The target is a pyridoxamine 5'-phosphate oxidase N-terminal domain-containing protein from Actinomycetes.

Target sequence: MSRHGLDWDDPRLDGFWSQRRYATVTTLRRDGRPHTVPVAPVVDRTGRRVLILAAGSSQKVRNVEAAGGEARVTVCEIDGRHWVTVEGRAHVVRDPAVVADAERRYAERFRQPRVNPERVIVVVDVDRLLGTLGER

Starting nanobody, numbered sequentially along the chain: DVQLVESGGGVVQPGGSLRLSCVASGYSSSNSWMGWYRQAPGKEREKVAHIATFNYKYYADSAKGRFTISRDESKNTVYLQMNSLRPEDTAAYYCRALVFSLSKEYWGQGTLVTVSS

Predicted starting complex, target first:
């Protein structure tokens, strides 16, 4: 039994994910060493996934693509003593329609993303939510 | 209850084709990663292909150019079209589903593919 497990229908997540917030993403290099960098995550709650806009040449994209199509990834958002981590499996999507949809969602949570012709989307399909959002 | 039922295996001559089907029940296939693994006698089970969300498809090197994975969401079914079959493709083929809403992995019972003259 996990003391920090969260359900997707937890109403406290509405407030948490509606705020503009950076997170860290952790991916694994080919030799297993972690690579952790900041990202502006887009949460697709209906699809139970996180979308990360990234340059196609970035290390996090290379790590995901090197993992045989099934990379293990975590994304952690922190707000003081409150936090939410997603654990999931990731793949990289280059389909322009998917990139455009993710950019629209990004603009809803953050702001219009800068033009980036090499942009791809790291899709994290989420196995598990963890976090502390206070008393229920 | 989640179940995966494979079909389409059989005996075929080298150069022939087969289409494997995996029908999922108890869960929508569109909200899962589904794929195919195979195991030849005396060998470790190996991934052949999978289809993830957003129609992302992954193929092992041994399958690229010859096999095609696809999904029909209306039938909760994933297919593996295997063309240009070779004797080394002889194996039991297993459907795998990674179902994110349940945080669980499921396997079918397998379907046997034999490629021989």
């Amino acid at each position: 039994m996990s003391r920090h497990g969260l359900d997707w229908d937890d109403p406290r997540l509405d407030g948490f994910w509606s705020q503009r917030r950076y997170a860290t993403v952790t991916t694994l290099r080919r030799d297993g060493r972690p690579h952790t960098v900041p990202v502006a995550p887009v949460v697709d709650r209906t699809g139970r996934r996180v979308l990360i806009l990234a340059a196609g040449s970035s290390q996090k994209v290379r790590n995901v693509e090197a993992a045989g199509g099934e990379a293990r990834v975590t994304v952690c958002e922190i707000d003081g003593r409150h936090w939410v981590t997603v654990e999931g499996r990731a793949h990289v999507v280059r389909d322009p329609a998917v990139v455009a949809d993710a950019e629209r969602r990004y603009a809803e949570r953050f702001r219009q993303p800068r033009v980036n012709p090499e942009r791809v989307i790291v899709v994290v399909d989420v196995d598990r939510l963890l976090g502390t959002l206070g008393e229920r | 209850d989640v179940q995966l039922v494979e079909s389409g295996g059989g005996v075929v001559q080298p150069g022939g084709s087969l289409r494997l089907s995996c029908v999922a029940s108890g869960y929508s296939s569109s909200n899962s990663w589904m794929g195919w693994y195979r195991q030849a006698p005396g060998k470790e089970r190996e991934k052949v292909a999978h289809i993830a969300t957003f129609n992302y498809k992954y193929y092992a090197d041994s399958a690229k150019g010859r096999f095609t994975i696809s999904r029909d969401e209306s039938k909760n079914t994933v297919y593996l079209q295997m063309n240009s079959l070779r004797p080394e493709d002889t194996a039991a083929y297993y459907c795998r589903a990674l179902v994110f809403s349940l945080s669980k992995e499921y396997w079918g019972q397998g379907t046997l593919v034999t490629v021989s003259s």

All structures and binding outcomes here are computed predictions, not measurements.

## Round 1

Does F54P damage the interface between binder and target?

Prediction: Yes, binding likely suffers greatly. In the binder's CDR2, F54 rests against target R49, L51, V98 and V123. With proline, no reliable pose emerges, perhaps because its small ring cannot cover this largely hydrophobic patch.

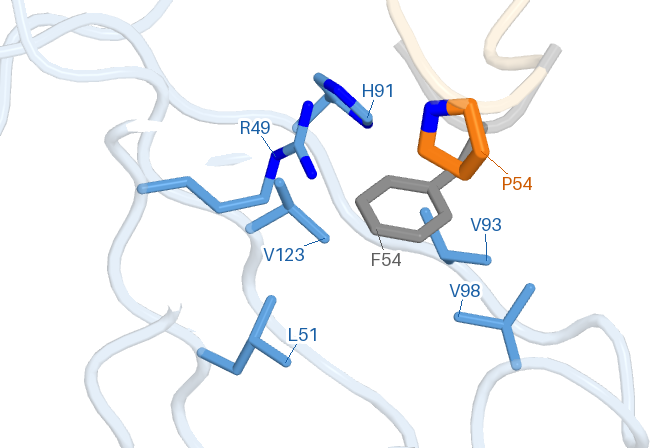
F54P overlaid on the earlier pose near target R49, V98 and V123, with the old side chain gray, the new orange and the target blue. In every panel, a dashed line is a polar contact in that particular model; the description keeps to bonds found in a majority of the models.

## Round 2

What would you expect from L98P?

Prediction: Expect much weaker binding. The binder's CDR3 residue L98 lies against target R89, and the variant has no dependable placement. Proline may distort the loop's backbone.

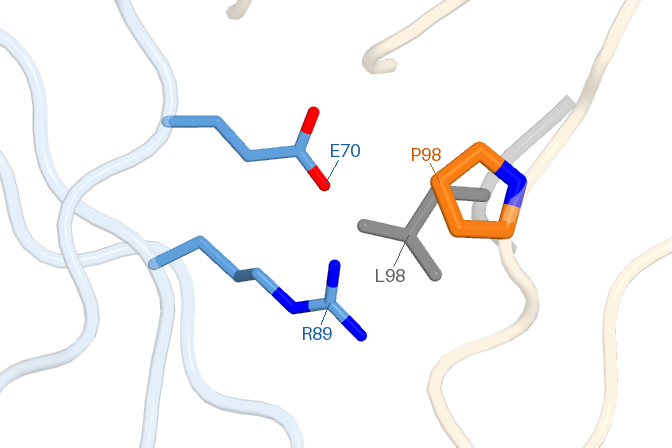
L98P overlaid on the earlier pose, near target E70 and R89.

## Round 3

Does S103F make the association less stable?

Prediction: Yes, far less stable. S103 in CDR3 hydrogen-bonds to the backbone of target D127. Phenylalanine cannot make that bond and may be too bulky here; the model finds no convincing pose.

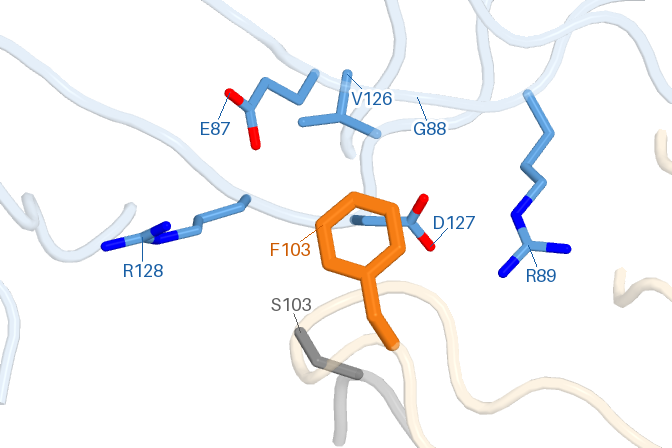
S103F overlaid on the earlier pose, near target D127 and R128.

## Round 4

Tell me if W33H compromises binding.

Prediction: It doesn't; it strengthens it. W33 in CDR1 spreads across target E70, R89, A90, H91 and D125, hydrogen-bonding to D125. Histidine touches fewer residues but hydrogen-bonds to both E70 and D125, and binder H50 now meets E70. A compact polar ring seems to suit these acidic neighbors. This variant becomes the running best.

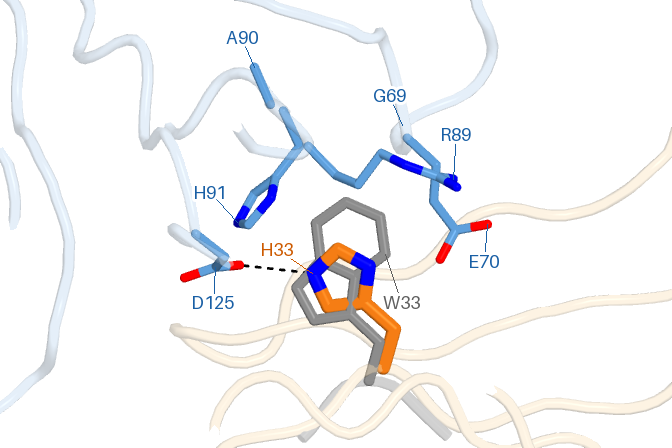
W33H beside target E70, R89, H91 and D125.

## Round 5

Do F54V, Y56F, Y58G and F100G make this a weaker binder?

Prediction: Yes, much weaker, with no credible pose. The changes shrink F54 at the hydrophobic patch, remove a hydroxyl near target G69 and H91, and strip the rings touching target G68 (Y58) and R89, D125 and D127 (F100). Lost packing is a plausible cause, though no single change can be blamed.

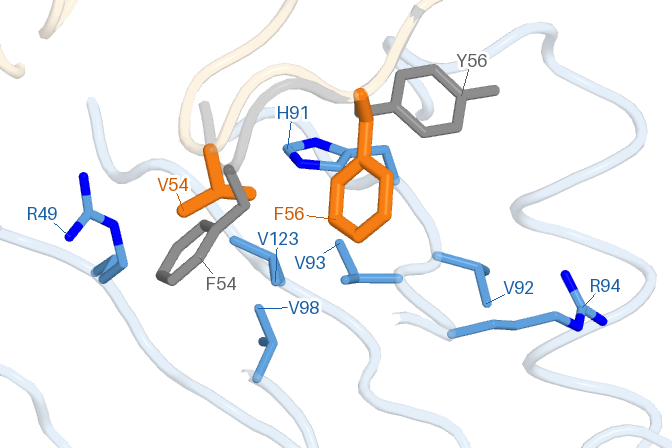
Y56F and F54V overlaid on the earlier pose, near target R49, H91 and V98.

## Round 6

Do H33Y, F54L, Y56D and F100L damage the interface?

Prediction: Yes, binding likely suffers. Y33 reaches target R89 and keeps the D125 hydrogen bond but loses the one to E70. L54 retains its partners, D56 hydrogen-bonds to target H91, and L100 holds only D125. Binder T53 also loses its backbone bond to H91. The losses apparently outweigh the gains.

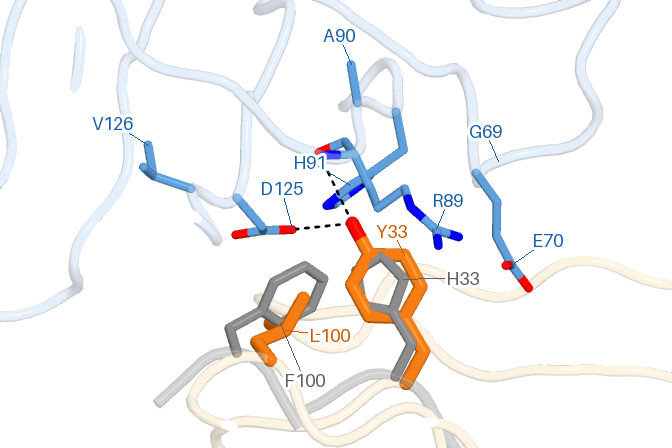
H33Y and F100L beside target E70, R89 and D125.

## Round 7

What would you expect from N31T?

Prediction: Expect roughly unchanged binding. N31 in CDR1 only grazes target G47 and R49, and threonine makes no lasting contact, so little seems to be at stake. The running best keeps N31.

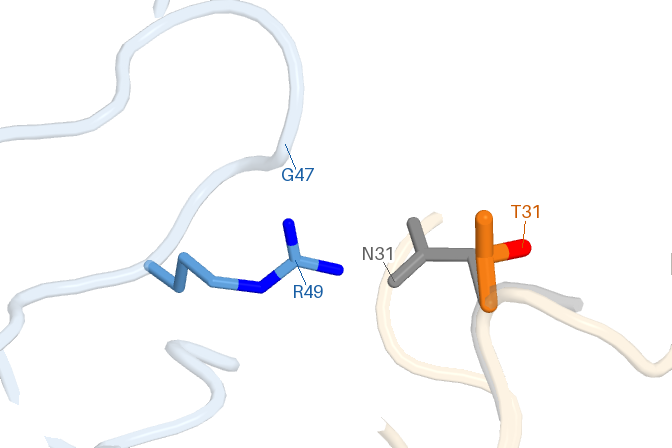
N31T near target G47 and R49.

## Round 8

Do F54G, R96S, L98A and S103Y make the association less stable?

Prediction: Yes, far less stable, and the pose becomes uncertain. F54 loses its ring, CDR3's R96 can no longer form its salt bridge with target E70, L98 shrinks beside target R89, and a bulky ring replaces serine near target D127. Any of these could contribute.

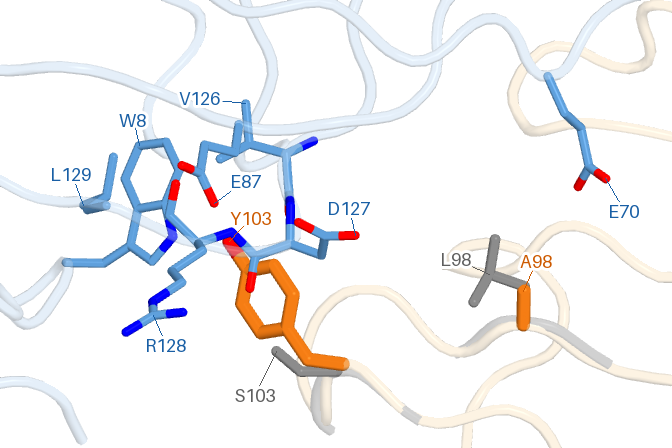
S103Y and L98A overlaid on the earlier pose, near target E70 and D127.

## Round 9

Tell me if N31R, Y56V, S101E and S103A compromise binding.

Prediction: They don't; they strengthen it. V56 keeps contact with target H91 but leaves G69, while binder Y58 extends onto both. A103 rests on target D127 without serine's hydrogen bond. Binder K47, in the framework, trades its E70 salt bridge for a bond to the target's G68 backbone, and H33 loses its D125 bond.

R31 sits near like-charged target R48, which S101 brushed, and E101 has no steady partner. These mixed contacts do not clearly explain the gain. All four changes enter the running best.

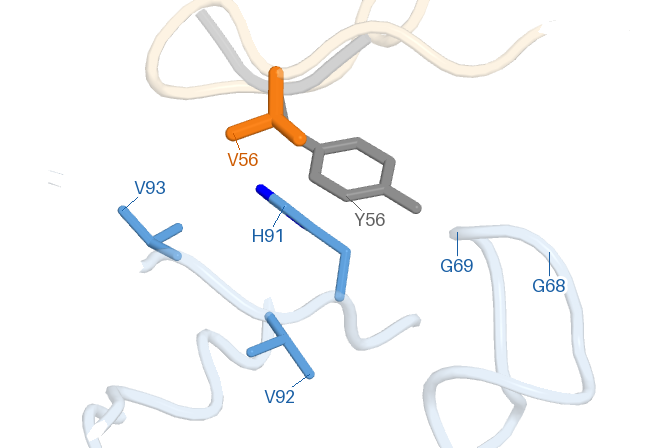
Y56V beside target G68, G69 and H91.

## Round 10

Does F54Y make this a weaker binder?

Prediction: Not weaker, just about equivalent. Tyrosine covers the same target residues as phenylalanine: R49, V93, V98 and V123. The ring appears to do the work, with the hydroxyl adding little. F54 stays.

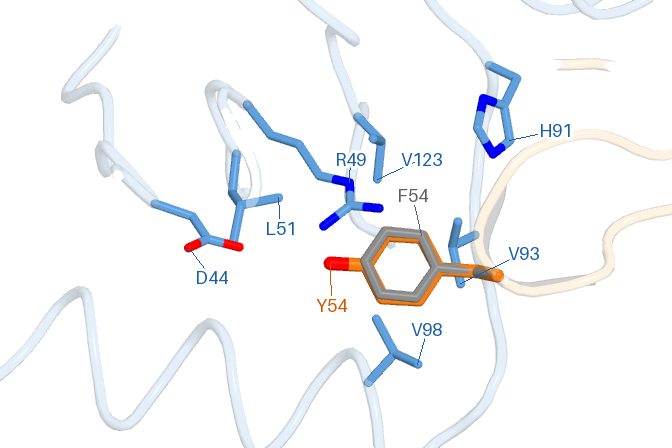
F54Y against target R49, V93, V98 and V123.

## Round 11

Do S30G, R31Q, V56R and R96G damage the interface?

Prediction: Yes, binding likely suffers greatly, and no trustworthy pose remains. Binder S30 and R31 are peripheral, near target R49 and R48. Likelier causes are losing R96's salt bridge to target E70 or placing a long, charged side chain by target H91, but neither is tested alone.

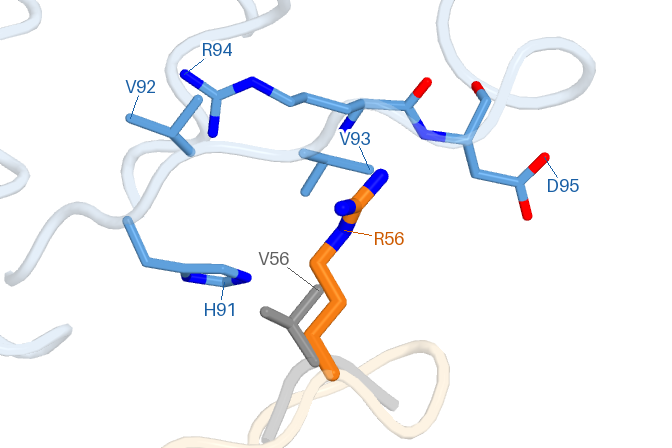
V56R overlaid on the earlier pose, near target H91 and V93.

## Round 12

What would you expect from F54I?

Prediction: Expect much weaker binding. Isoleucine keeps only target R49, losing V93, V98 and V123. Binder H33 regains its D125 bond, but K47 and T53 lose their bonds to target G68 and H91. Hydrophobicity alone seems insufficient without an aromatic ring's reach and flatness.

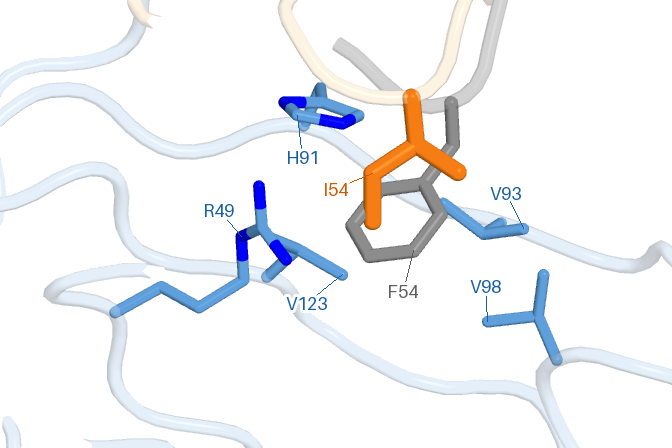
F54I near target R49, V93, V98 and V123.

## Round 13

Do F54L, Y58L, R96K and L98P make the association less stable?

Prediction: Yes, far less stable. K96 preserves the salt bridge to target E70, and P98 still touches R89. However, L54 loses target V93 and V98, L58 loses G69 and H91, and binder H33 shifts from E70 to D125. Reduced aromatic coverage may contribute, despite a new bond from binder Y37 to E70.

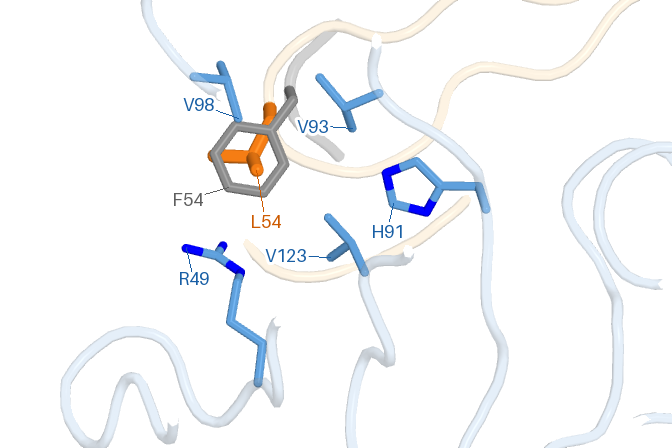
F54L near target R49, V93, V98 and V123.

## Round 14

Tell me if H33S, A52D, Y58H and F100T compromise binding.

Prediction: Yes, severely, leaving no reliable pose. Smaller side chains replace H33 at target E70, Y58 at G68, G69 and H91, and F100 at R89 and D125. Aspartate also brings charge where binder A52 meets H91, which may be costly to bury. Their separate effects are unknown.

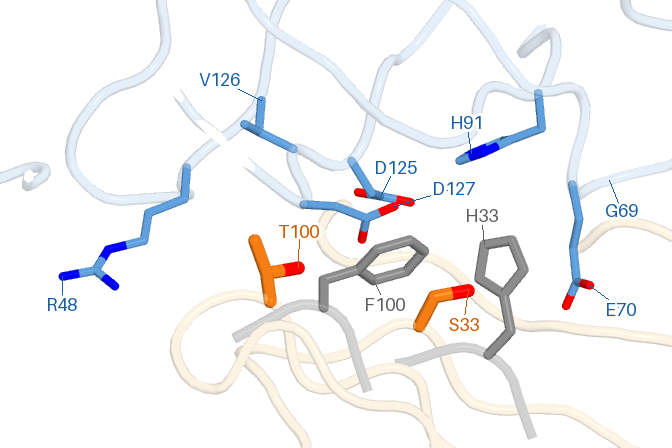
F100T and H33S near target E70, H91 and D125.

## Round 15

Do H50I, A52K, V56P and L98Y make this a weaker binder?

Prediction: Yes, much weaker, without a convincing placement. Isoleucine removes a polar ring beside target G69 and E70. Lysine and tyrosine may crowd target H91 and R89, respectively, while proline may bend CDR2 where V56 meets H91.

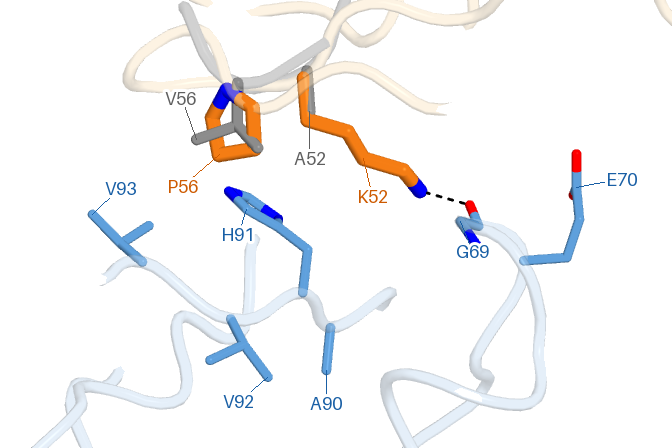
A52K and V56P near target G69, E70 and H91.

## Round 16

Do H33M, T53P, F54I and Y58R damage the interface?

Prediction: Yes, binding likely suffers greatly, and no dependable pose is found. Methionine gives up H33's bond to target E70, and proline lacks the amide hydrogen and hydroxyl available to T53, which bonds to target H91 and D125. Arginine replaces the ring over target G68 and G69. F54I was already very unfavorable alone.

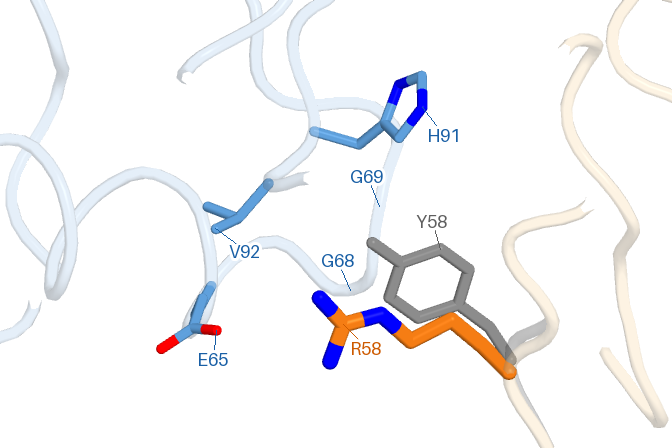
Y58R overlaid on the earlier pose, near target G68, G69 and H91.

## What the predictions favor

The best design comes from round 9 and carries N31R, W33H, Y56V, S101E and S103A. It is predicted to bind far better than the start, with a confidently modeled interface.

Final sequence: DVQLVESGGGVVQPGGSLRLSCVASGYSSSRSHMGWYRQAPGKEREKVAHIATFNVKYYADSAKGRFTISRDESKNTVYLQMNSLRPEDTAAYYCRALVFELAKEYWGQGTLVTVSS

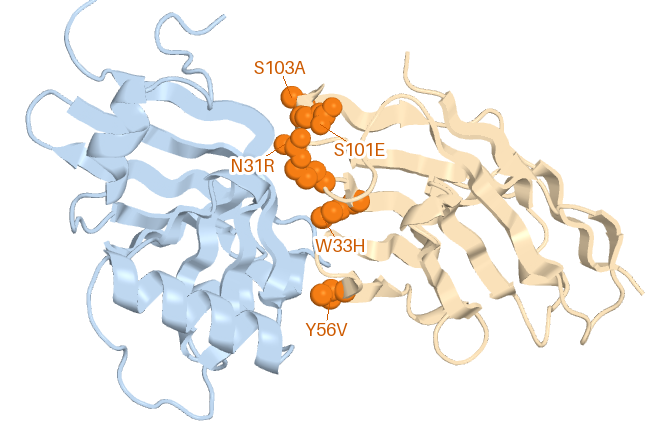
The whole final complex, with the target pale blue, the binder pale orange and side chains differing from the start as orange spheres.

The predictions favor an aromatic ring, phenylalanine or tyrosine, at binder position 54, covering target R49, V93, V98 and V123. At position 33, they prefer histidine, which hydrogen-bonds to target E70, over tryptophan.

Other preferences are less certain because they rest on combined changes. The best design pairs positively charged R96 with target E70 and surrounds target H91 with small A52 and V56 and hydrogen-bonding T53. Its Y58 ring lies over the target's G68–G69 loop, while hydrophobic L98 and F100 rest on target R89.

The models argue against proline at binder positions 54 and 98, isoleucine at 54, and a bulky ring at 103, where serine or alanine fits beside target D127.